# Mutating a nanobody against ribosomal protein bS6

The target was small ribosomal subunit protein bS6 from Thermodesulfobacteriota.

Target sequence: MGLQEYQTVIIVDPDLSEEQIEEVFSKMETTIKQHDGILKEIEKWGLRDLAYKINHKQKGYYALLHYYGKSDIVEKLERNIKMNDKIIRFLTIKVSPKASPVSTMEAQAEAG

Starting nanobody, numbered sequentially: EVQLVESGGGLVQAGGSLRLSCVASGITSGLEYMAWYRQPPGNERDWVATIIFEATKYADSVKGRFTVSRDNAKNTLYLQMNSLEPEDTATYYCWDQTRNIWGQGTLVTVSS

The predicted pose of the binder on its target:
């Protein structure tokens, strides 16, 4: 049975050490694996300015988790994220295939 | 229903600047996870830039020259293109990754 692909961006407390940030990632990987998911990659964007303060912070450490899972994995992961006070913001998307605009793809196919 | 409409394309001399807009309609929440892609004539789509919340990331070929920004009050995503090169000639598309919706594209032609 096919797994769905998801991406979750997290903003982590900028005052954490690198080791503490890696512990956040390790906990998230554990949660993913416990729910029969597969962590594909953690894309680390690093420290970034925030447009407005979140929990009185002017910066945040951005990371993008790329993973596969069943339909319930997002609910399970986000529940875990909400209980982690070191994660100040998050957003999950379901990954869909990148597609060219339909008119461009159809014209190329017909032209050969 | 969400629709994305790009505008601002046109003919510009090498070294010039251009600002593209991507206006979203029919949304009930913000444009939190957006991207710009481009399709050069006769070629595949290439990733240009991504914005997630306030954080941005750029393809190496445009880094330092292009800037993504967003105006949530107007539900509009922008791509500021400076120091344009003939290789930037392409149809530019915005992509709402959360909703998996593409705009129709706007053509940018950079003459030498």

Every structure and effect on binding described here was computed, not measured in an experiment.

## Design 1: Y33W

The nanobody's Y33, in CDR1, hydrogen-bonded to target Q7 and lay against L91 and I93. Tryptophan was predicted to be beneficial, and this design became the parent sequence. W33 gave up the hydrogen bond but added target V9 and L64 to its contacts, suggesting that the larger ring covered more of this hydrophobic strand surface.

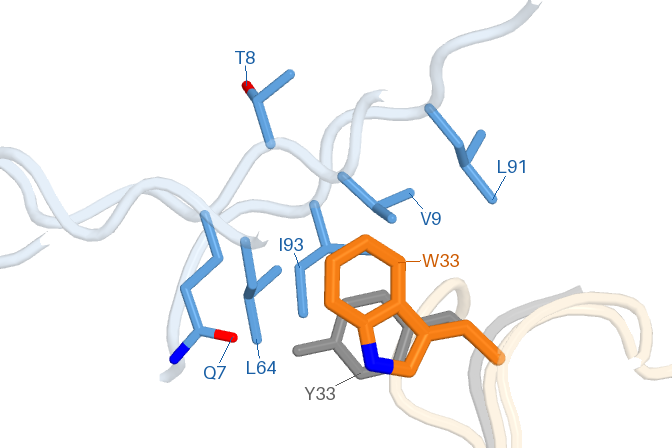
Y33W beside target Q7, V9, L64, L91 and I93, with the old side chain gray, the new one orange and target residues blue. Here and below, any dashes link polar atoms that lie close in one sampled model; the text follows the consensus of the predictions, so the two can differ.

## Design 2: N100D

In CDR3, N100 formed a hydrogen bond with target S96. The change to aspartate was predicted to be neutral and was not retained. D100 made the same bond, and its charge brought no evident benefit.

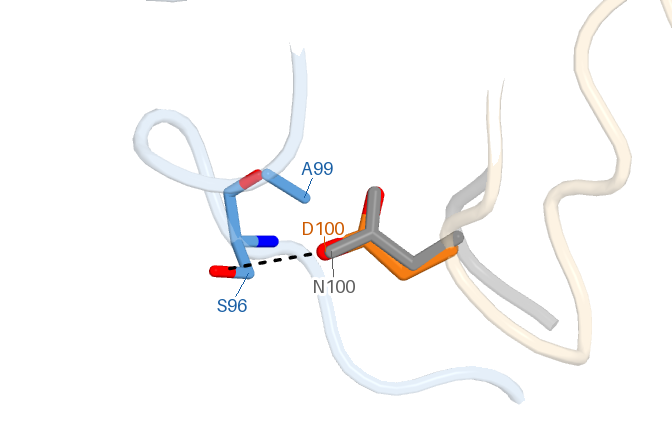
N100D near target S96 and A99.

## Design 3: T56I

T56 of CDR2 hydrogen-bonded through its backbone to target R48. Isoleucine was predicted to be tolerated, without gain, so the parent sequence stood. The bond persisted, as expected of an interaction that does not use the side chain.

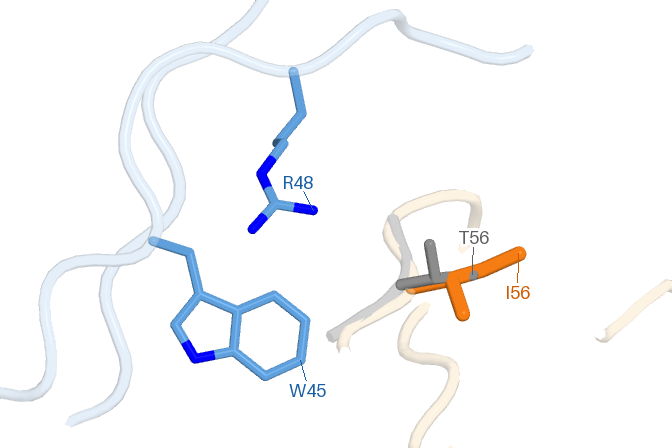
T56I near target W45 and R48.

## Design 4: Q97I

The CDR3 residue Q97 rested against target I93. With isoleucine here, predicted affinity decreased. I97 still touched I93, but the nanobody shifted on the target, perhaps because a side chain branched close to the backbone fitted poorly.

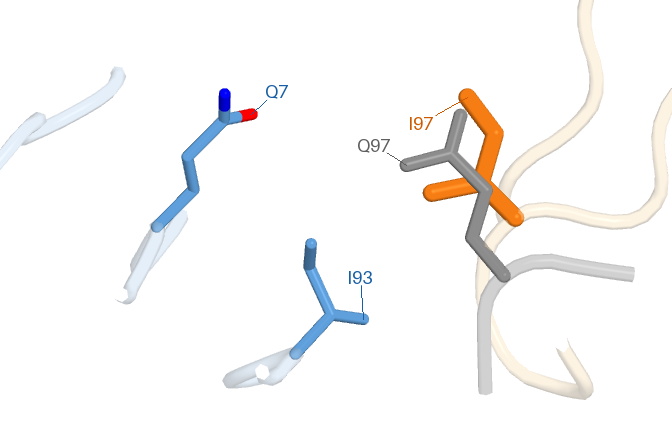
Q97I with target Q7 and I93.

## Design 5: I52V

I52, in CDR2, contacted target V9 and W45. The valine design scored below the parent sequence. V52 reached both residues, but with one carbon fewer it probably filled the space between them less completely.

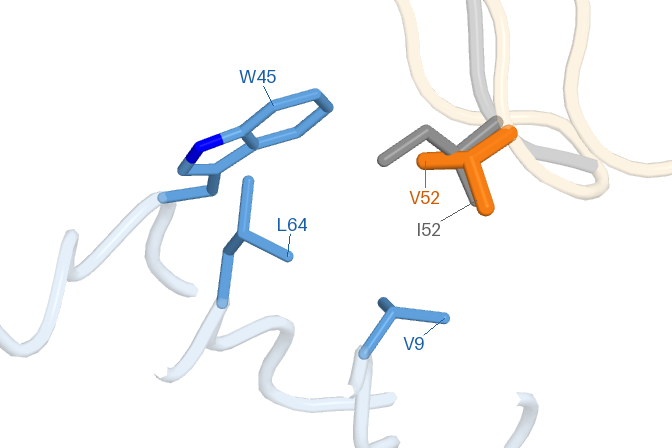
I52V among target V9, W45 and L64.

## Design 6: F53W/T56I/Q97A

F53 of CDR2 lay against target I11, Y62, R89 and L91, while T56 made its backbone bond to R48 and Q97 touched I93. The combination was predicted to be advantageous and became the parent sequence. W53 additionally reached target V9 and F90, and I56 and A97 preserved the earlier contacts, although nanobody N100 lost its bond to target S96. Broader aromatic packing was a plausible cause, but this design alone could not apportion the credit.

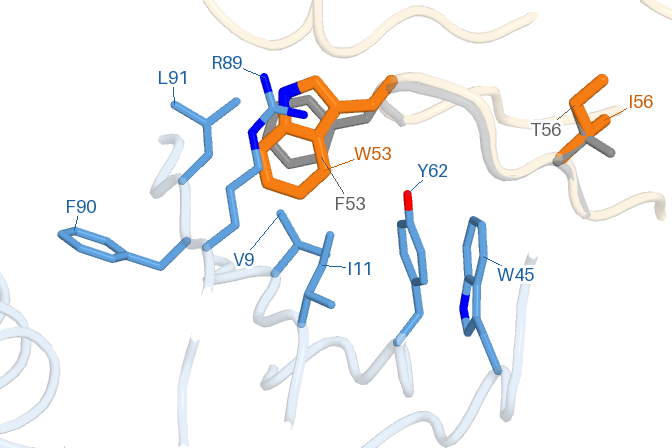
F53W and T56I with target V9, I11, W45, Y62, R89, F90 and L91.

## Design 7: E32T/A55E/I56T

E32 of CDR1 formed a salt bridge with target R89 and touched L91. In CDR2, A55 sat against target W45 and Y62, and I56 bonded to R48. The mutations were predicted to be severely damaging, and no reliable complex emerged. Losing the salt bridge or forcing a charge against two aromatic rings could have been responsible; threonine at 56 had been acceptable before.

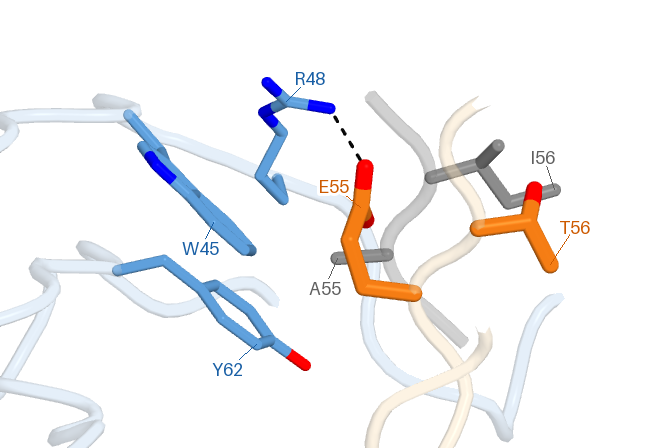
A55E and I56T near target W45, R48 and Y62.

## Design 8: W53F

W53 spanned target V9, I11, Y62, R89, F90 and L91. Restoring phenylalanine gave a design expected to be a weaker binder. F53 kept all of these contacts except F90. This single reversion indicated that the larger ring had contributed to the gain in design 6.

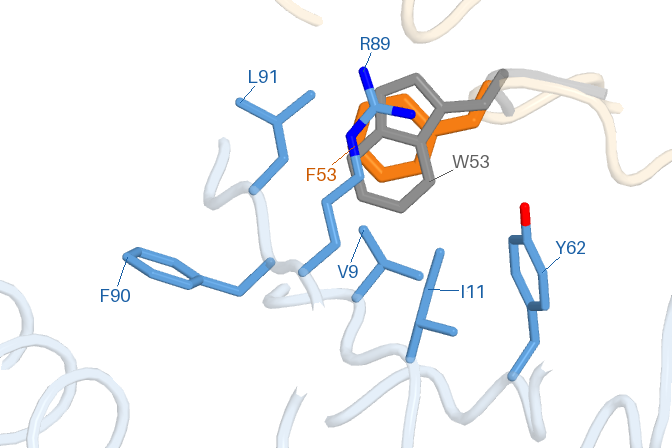
W53F against target V9, I11, Y62, R89, F90 and L91.

## Design 9: I52F/A55L/I56L

These CDR2 mutations replaced I52, next to target V9 and W45; A55, next to W45 and Y62; and I56, bonded to R48. The design scored far below the parent sequence, and its placement on the target was uncertain. Enlarging both 52 and 55 may have overcrowded the surface around target W45, though neither mutation was tested alone.

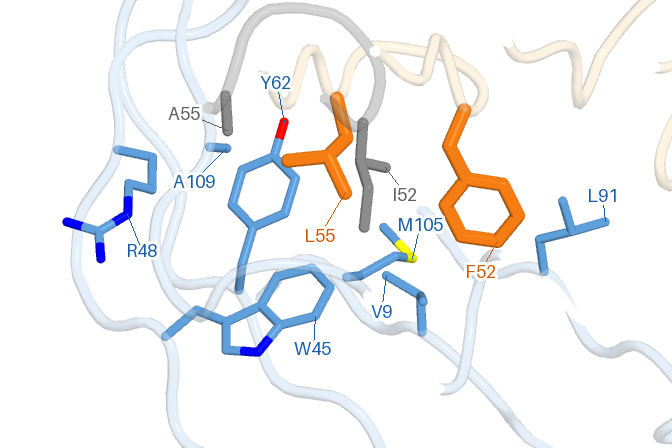
I52F and A55L near target V9, W45, R48 and Y62.

## Design 10: E32T/E54Q/A55N

E32 paired with target R89, and A55 adjoined W45 and Y62. E54, in CDR2, touched target L50 and A51 and hydrogen-bonded to Y62 and the A51 backbone. Predicted affinity decreased sharply, with no dependable binding arrangement. As in design 7, the R89 charge partner was removed and a larger, polar residue placed at 55, but the individual effects could not be separated.

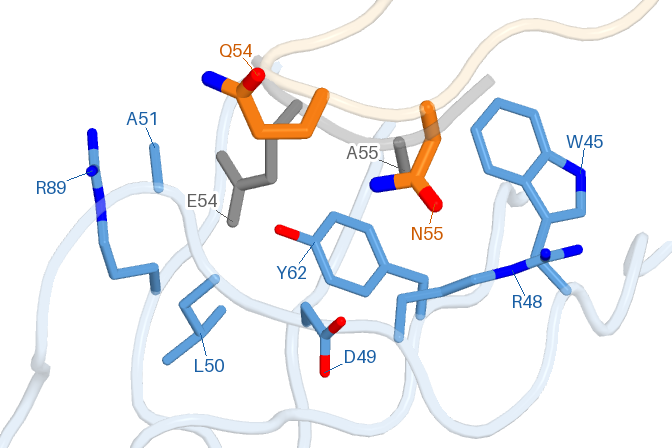
A55N and E54Q near target W45, L50, A51, Y62 and R89.

## Design 11: W33Y

W33 covered target Q7, V9, L64, L91 and I93. The return to tyrosine was predicted to be neutral, and tryptophan stayed. Y33 regained the Q7 hydrogen bond and lost L64, which nanobody I52 now touched instead. That compensation may explain why the advantage of tryptophan in design 1 did not recur here.

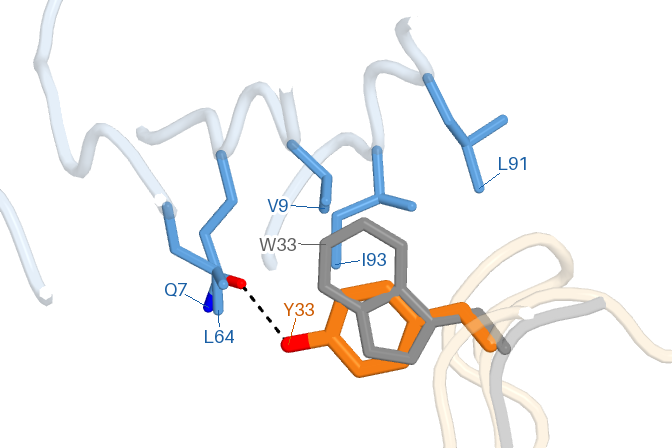
W33Y with target Q7, V9, L64, L91 and I93.

## Design 12: T50S/I52T/I56L

In CDR2, T50 and I52 both leaned on target W45, I52 also met V9, and I56 bonded to R48. The triple mutation was predicted to be strongly deleterious and yielded no trustworthy complex. Serine and threonine each offered less nonpolar surface than the residues they replaced, which probably undermined packing around W45.

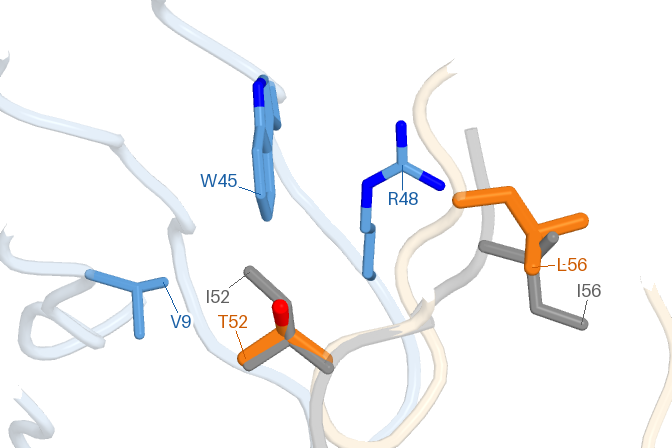
I52T and I56L near target V9, W45 and R48.

## Design 13: K57G

K57 of CDR2 made a salt bridge with target E43 and lay along W45. The glycine design was expected to be a much weaker binder. G57 held no consistent contact, and the nanobody moved. Lysine apparently served two purposes, pairing its charged tip with the glutamate while its hydrocarbon stem covered the ring.

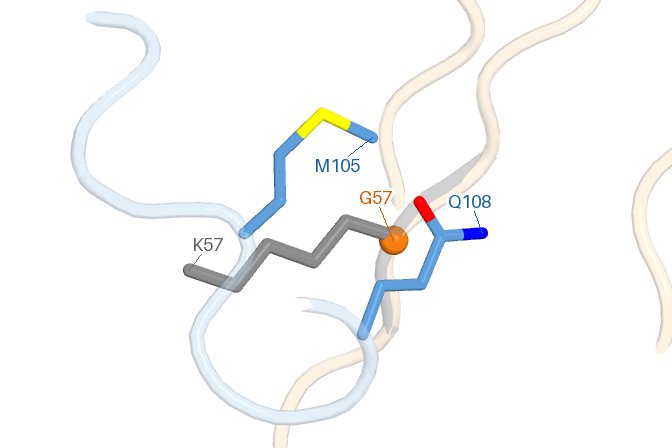
K57G near target M105 and Q108, with the earlier nanobody superimposed on the new pose.

## Design 14: A55V/K57N/A97P

A55 contacted target W45 and Y62, K57 engaged E43 and W45, and A97 touched I93. Together the mutations were predicted to be highly damaging. V55 added target R48 and P97 retained I93, but N57 only grazed W45 and made no salt bridge. The nanobody shifted, losing the T50 contact and the I56 backbone bond. Removal of lysine was a likely contributor, given design 13.

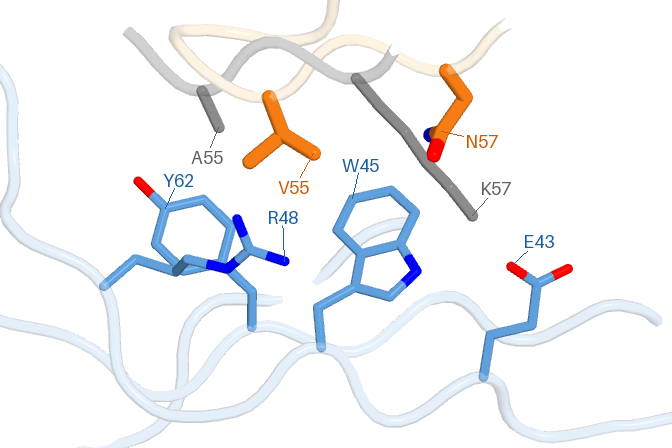
A55V and K57N with target E43, W45, R48 and Y62.

## Design 15: N100D

In the current parent sequence, N100 only brushed target S96 and A99. This time aspartate increased predicted affinity, and the mutation was carried forward. D100 itself made just a marginal contact with S96. In the framework, nanobody Y37 gained target A99, and R45 settled against target K98 despite their like charges. These contacts did not clearly explain the gain, but comparison with design 2 suggested that it depended on the surrounding sequence.

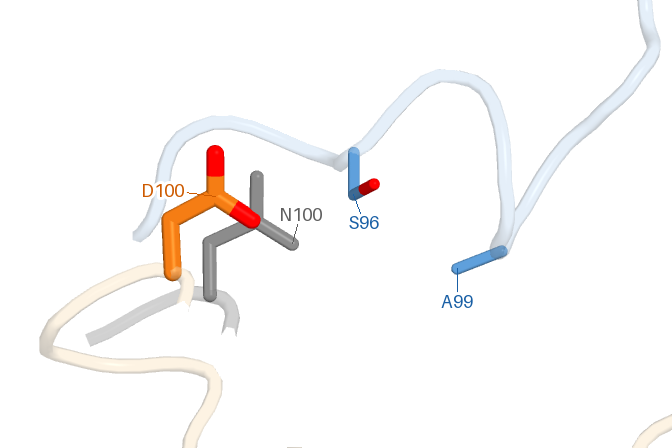
N100D beside target S96 and A99.

## Design 16: I52T

I52 still bridged target V9 and W45. Threonine alone scored far below the parent sequence, and no convincing complex was modelled. Together with the milder loss from valine, this suggested that the site needed both the bulk and the nonpolar character of isoleucine. The same mutation could have accounted for the result of design 12.

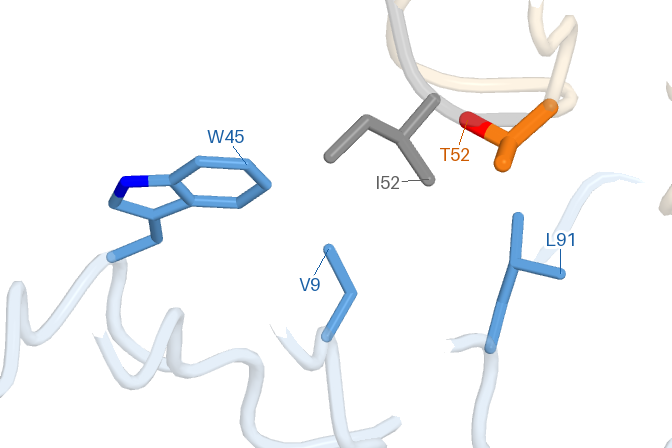
I52T near target V9, W45 and L91.

## Design 17: W33M/K57H/W95N

W33 covered the target patch around V9 and L91, K57 paired with E43, and W95 of CDR3 lay against S96 and A99. Predicted affinity decreased greatly, leaving the binding geometry unresolved. The design removed two broad aromatic rings and substituted a shorter, mostly uncharged histidine for lysine; any of these might have been costly.

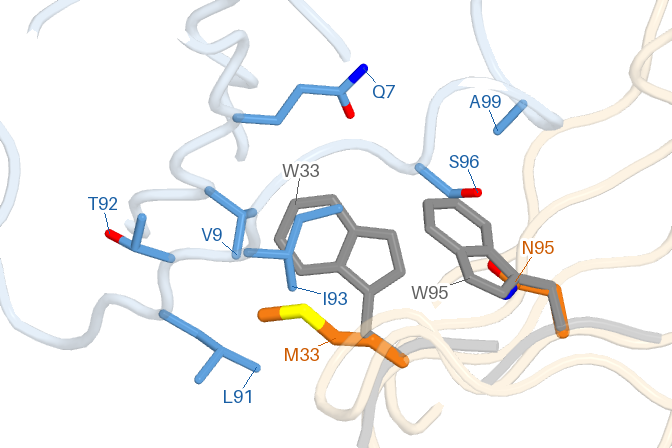
W33M and W95N, superimposed on the earlier design's pose, with target Q7, V9, L91, I93, S96 and A99.

## Design 18: W53F/E54G/I56T

W53 occupied the target surface between I11 and L91, E54 hydrogen-bonded to A51 and Y62, and I56 bonded to R48. This set was predicted to be deleterious. F53 retained the same neighbors and added a backbone bond to Y62, and T56 kept its bond, but G54 had no stable contact. The nanobody shifted, and its E32 separated from target R89. The lost polar interactions may have mattered, although W53F had been unfavorable by itself.

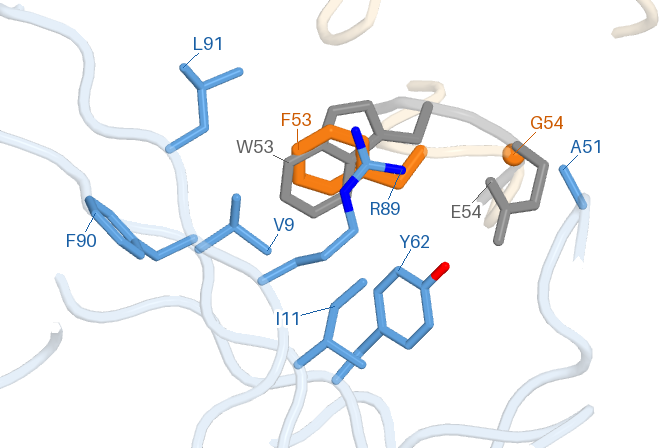
W53F and E54G with target V9, I11, A51, Y62, R89, F90 and L91.

## Design 19: D100M

D100 made only slight contact with target S96. The methionine design was expected to be a weaker binder. M100 reached target K94, but the framework contacts of Y37 and R45 with target A99 and K98 disappeared. Aspartate may have suited this lysine-bearing stretch of the target better, although it formed no salt bridge.

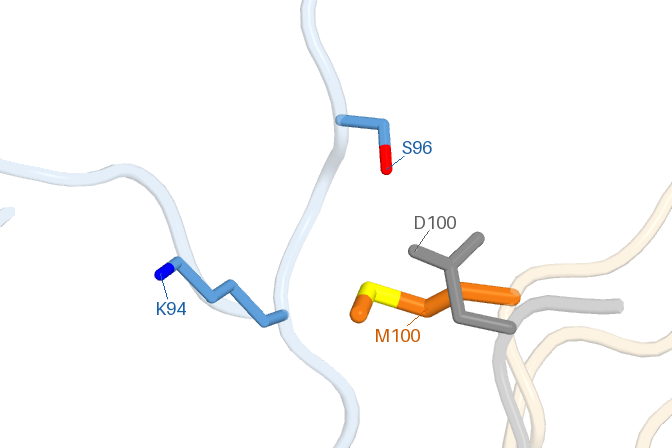
D100M near target K94 and S96.

## The resulting nanobody

Design 15, carrying Y33W/F53W/T56I/Q97A/N100D, was the best overall. It scored far above the starting nanobody, and its interface was predicted with confidence.

Final sequence: EVQLVESGGGLVQAGGSLRLSCVASGITSGLEWMAWYRQPPGNERDWVATIIWEAIKYADSVKGRFTVSRDNAKNTLYLQMNSLEPEDTATYYCWDATRDIWGQGTLVTVSS

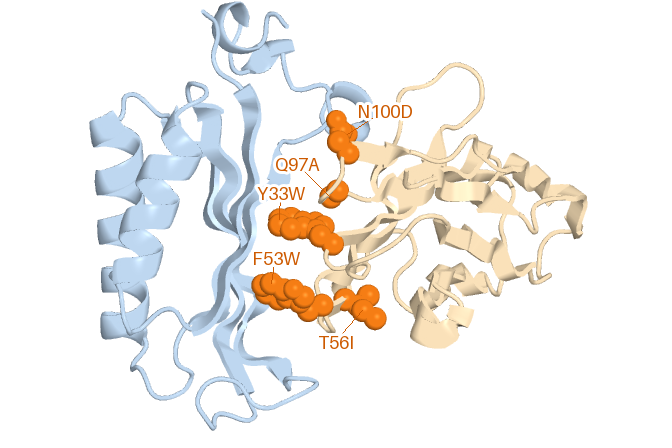
The final complex, with the target pale blue, the nanobody pale orange and side chains that differ from the start shown as orange spheres.

## What the predictions favored against bS6

The predictions favored broad aromatic cover of the target's strands around V9, I11, Y62, L91 and I93. Tryptophan was preferred at nanobody position 53, whereas either tryptophan or tyrosine could serve at 33. Target W45 was best met by isoleucine at 52 and by lysine at 57, which also paired with target E43. Shortening either side chain lowered predicted affinity, and threonine at 52 or glycine at 57 did so severely.

The evidence for keeping nanobody E32 opposite target R89, E54 beside A51 and Y62, a small residue at 55, and T50 and W95 in place was less direct, since these changed only in combinations. Position 56 bonded through its backbone and accepted threonine or isoleucine. At 97, alanine was compatible with the best design and isoleucine was unfavorable. At 100, aspartate was favored over methionine, and over asparagine in the later background. Added hydrophobicity was therefore no general route to higher predicted affinity, and the changes most clearly to avoid were those that thinned the packing on target W45 or removed the charge partner of E43.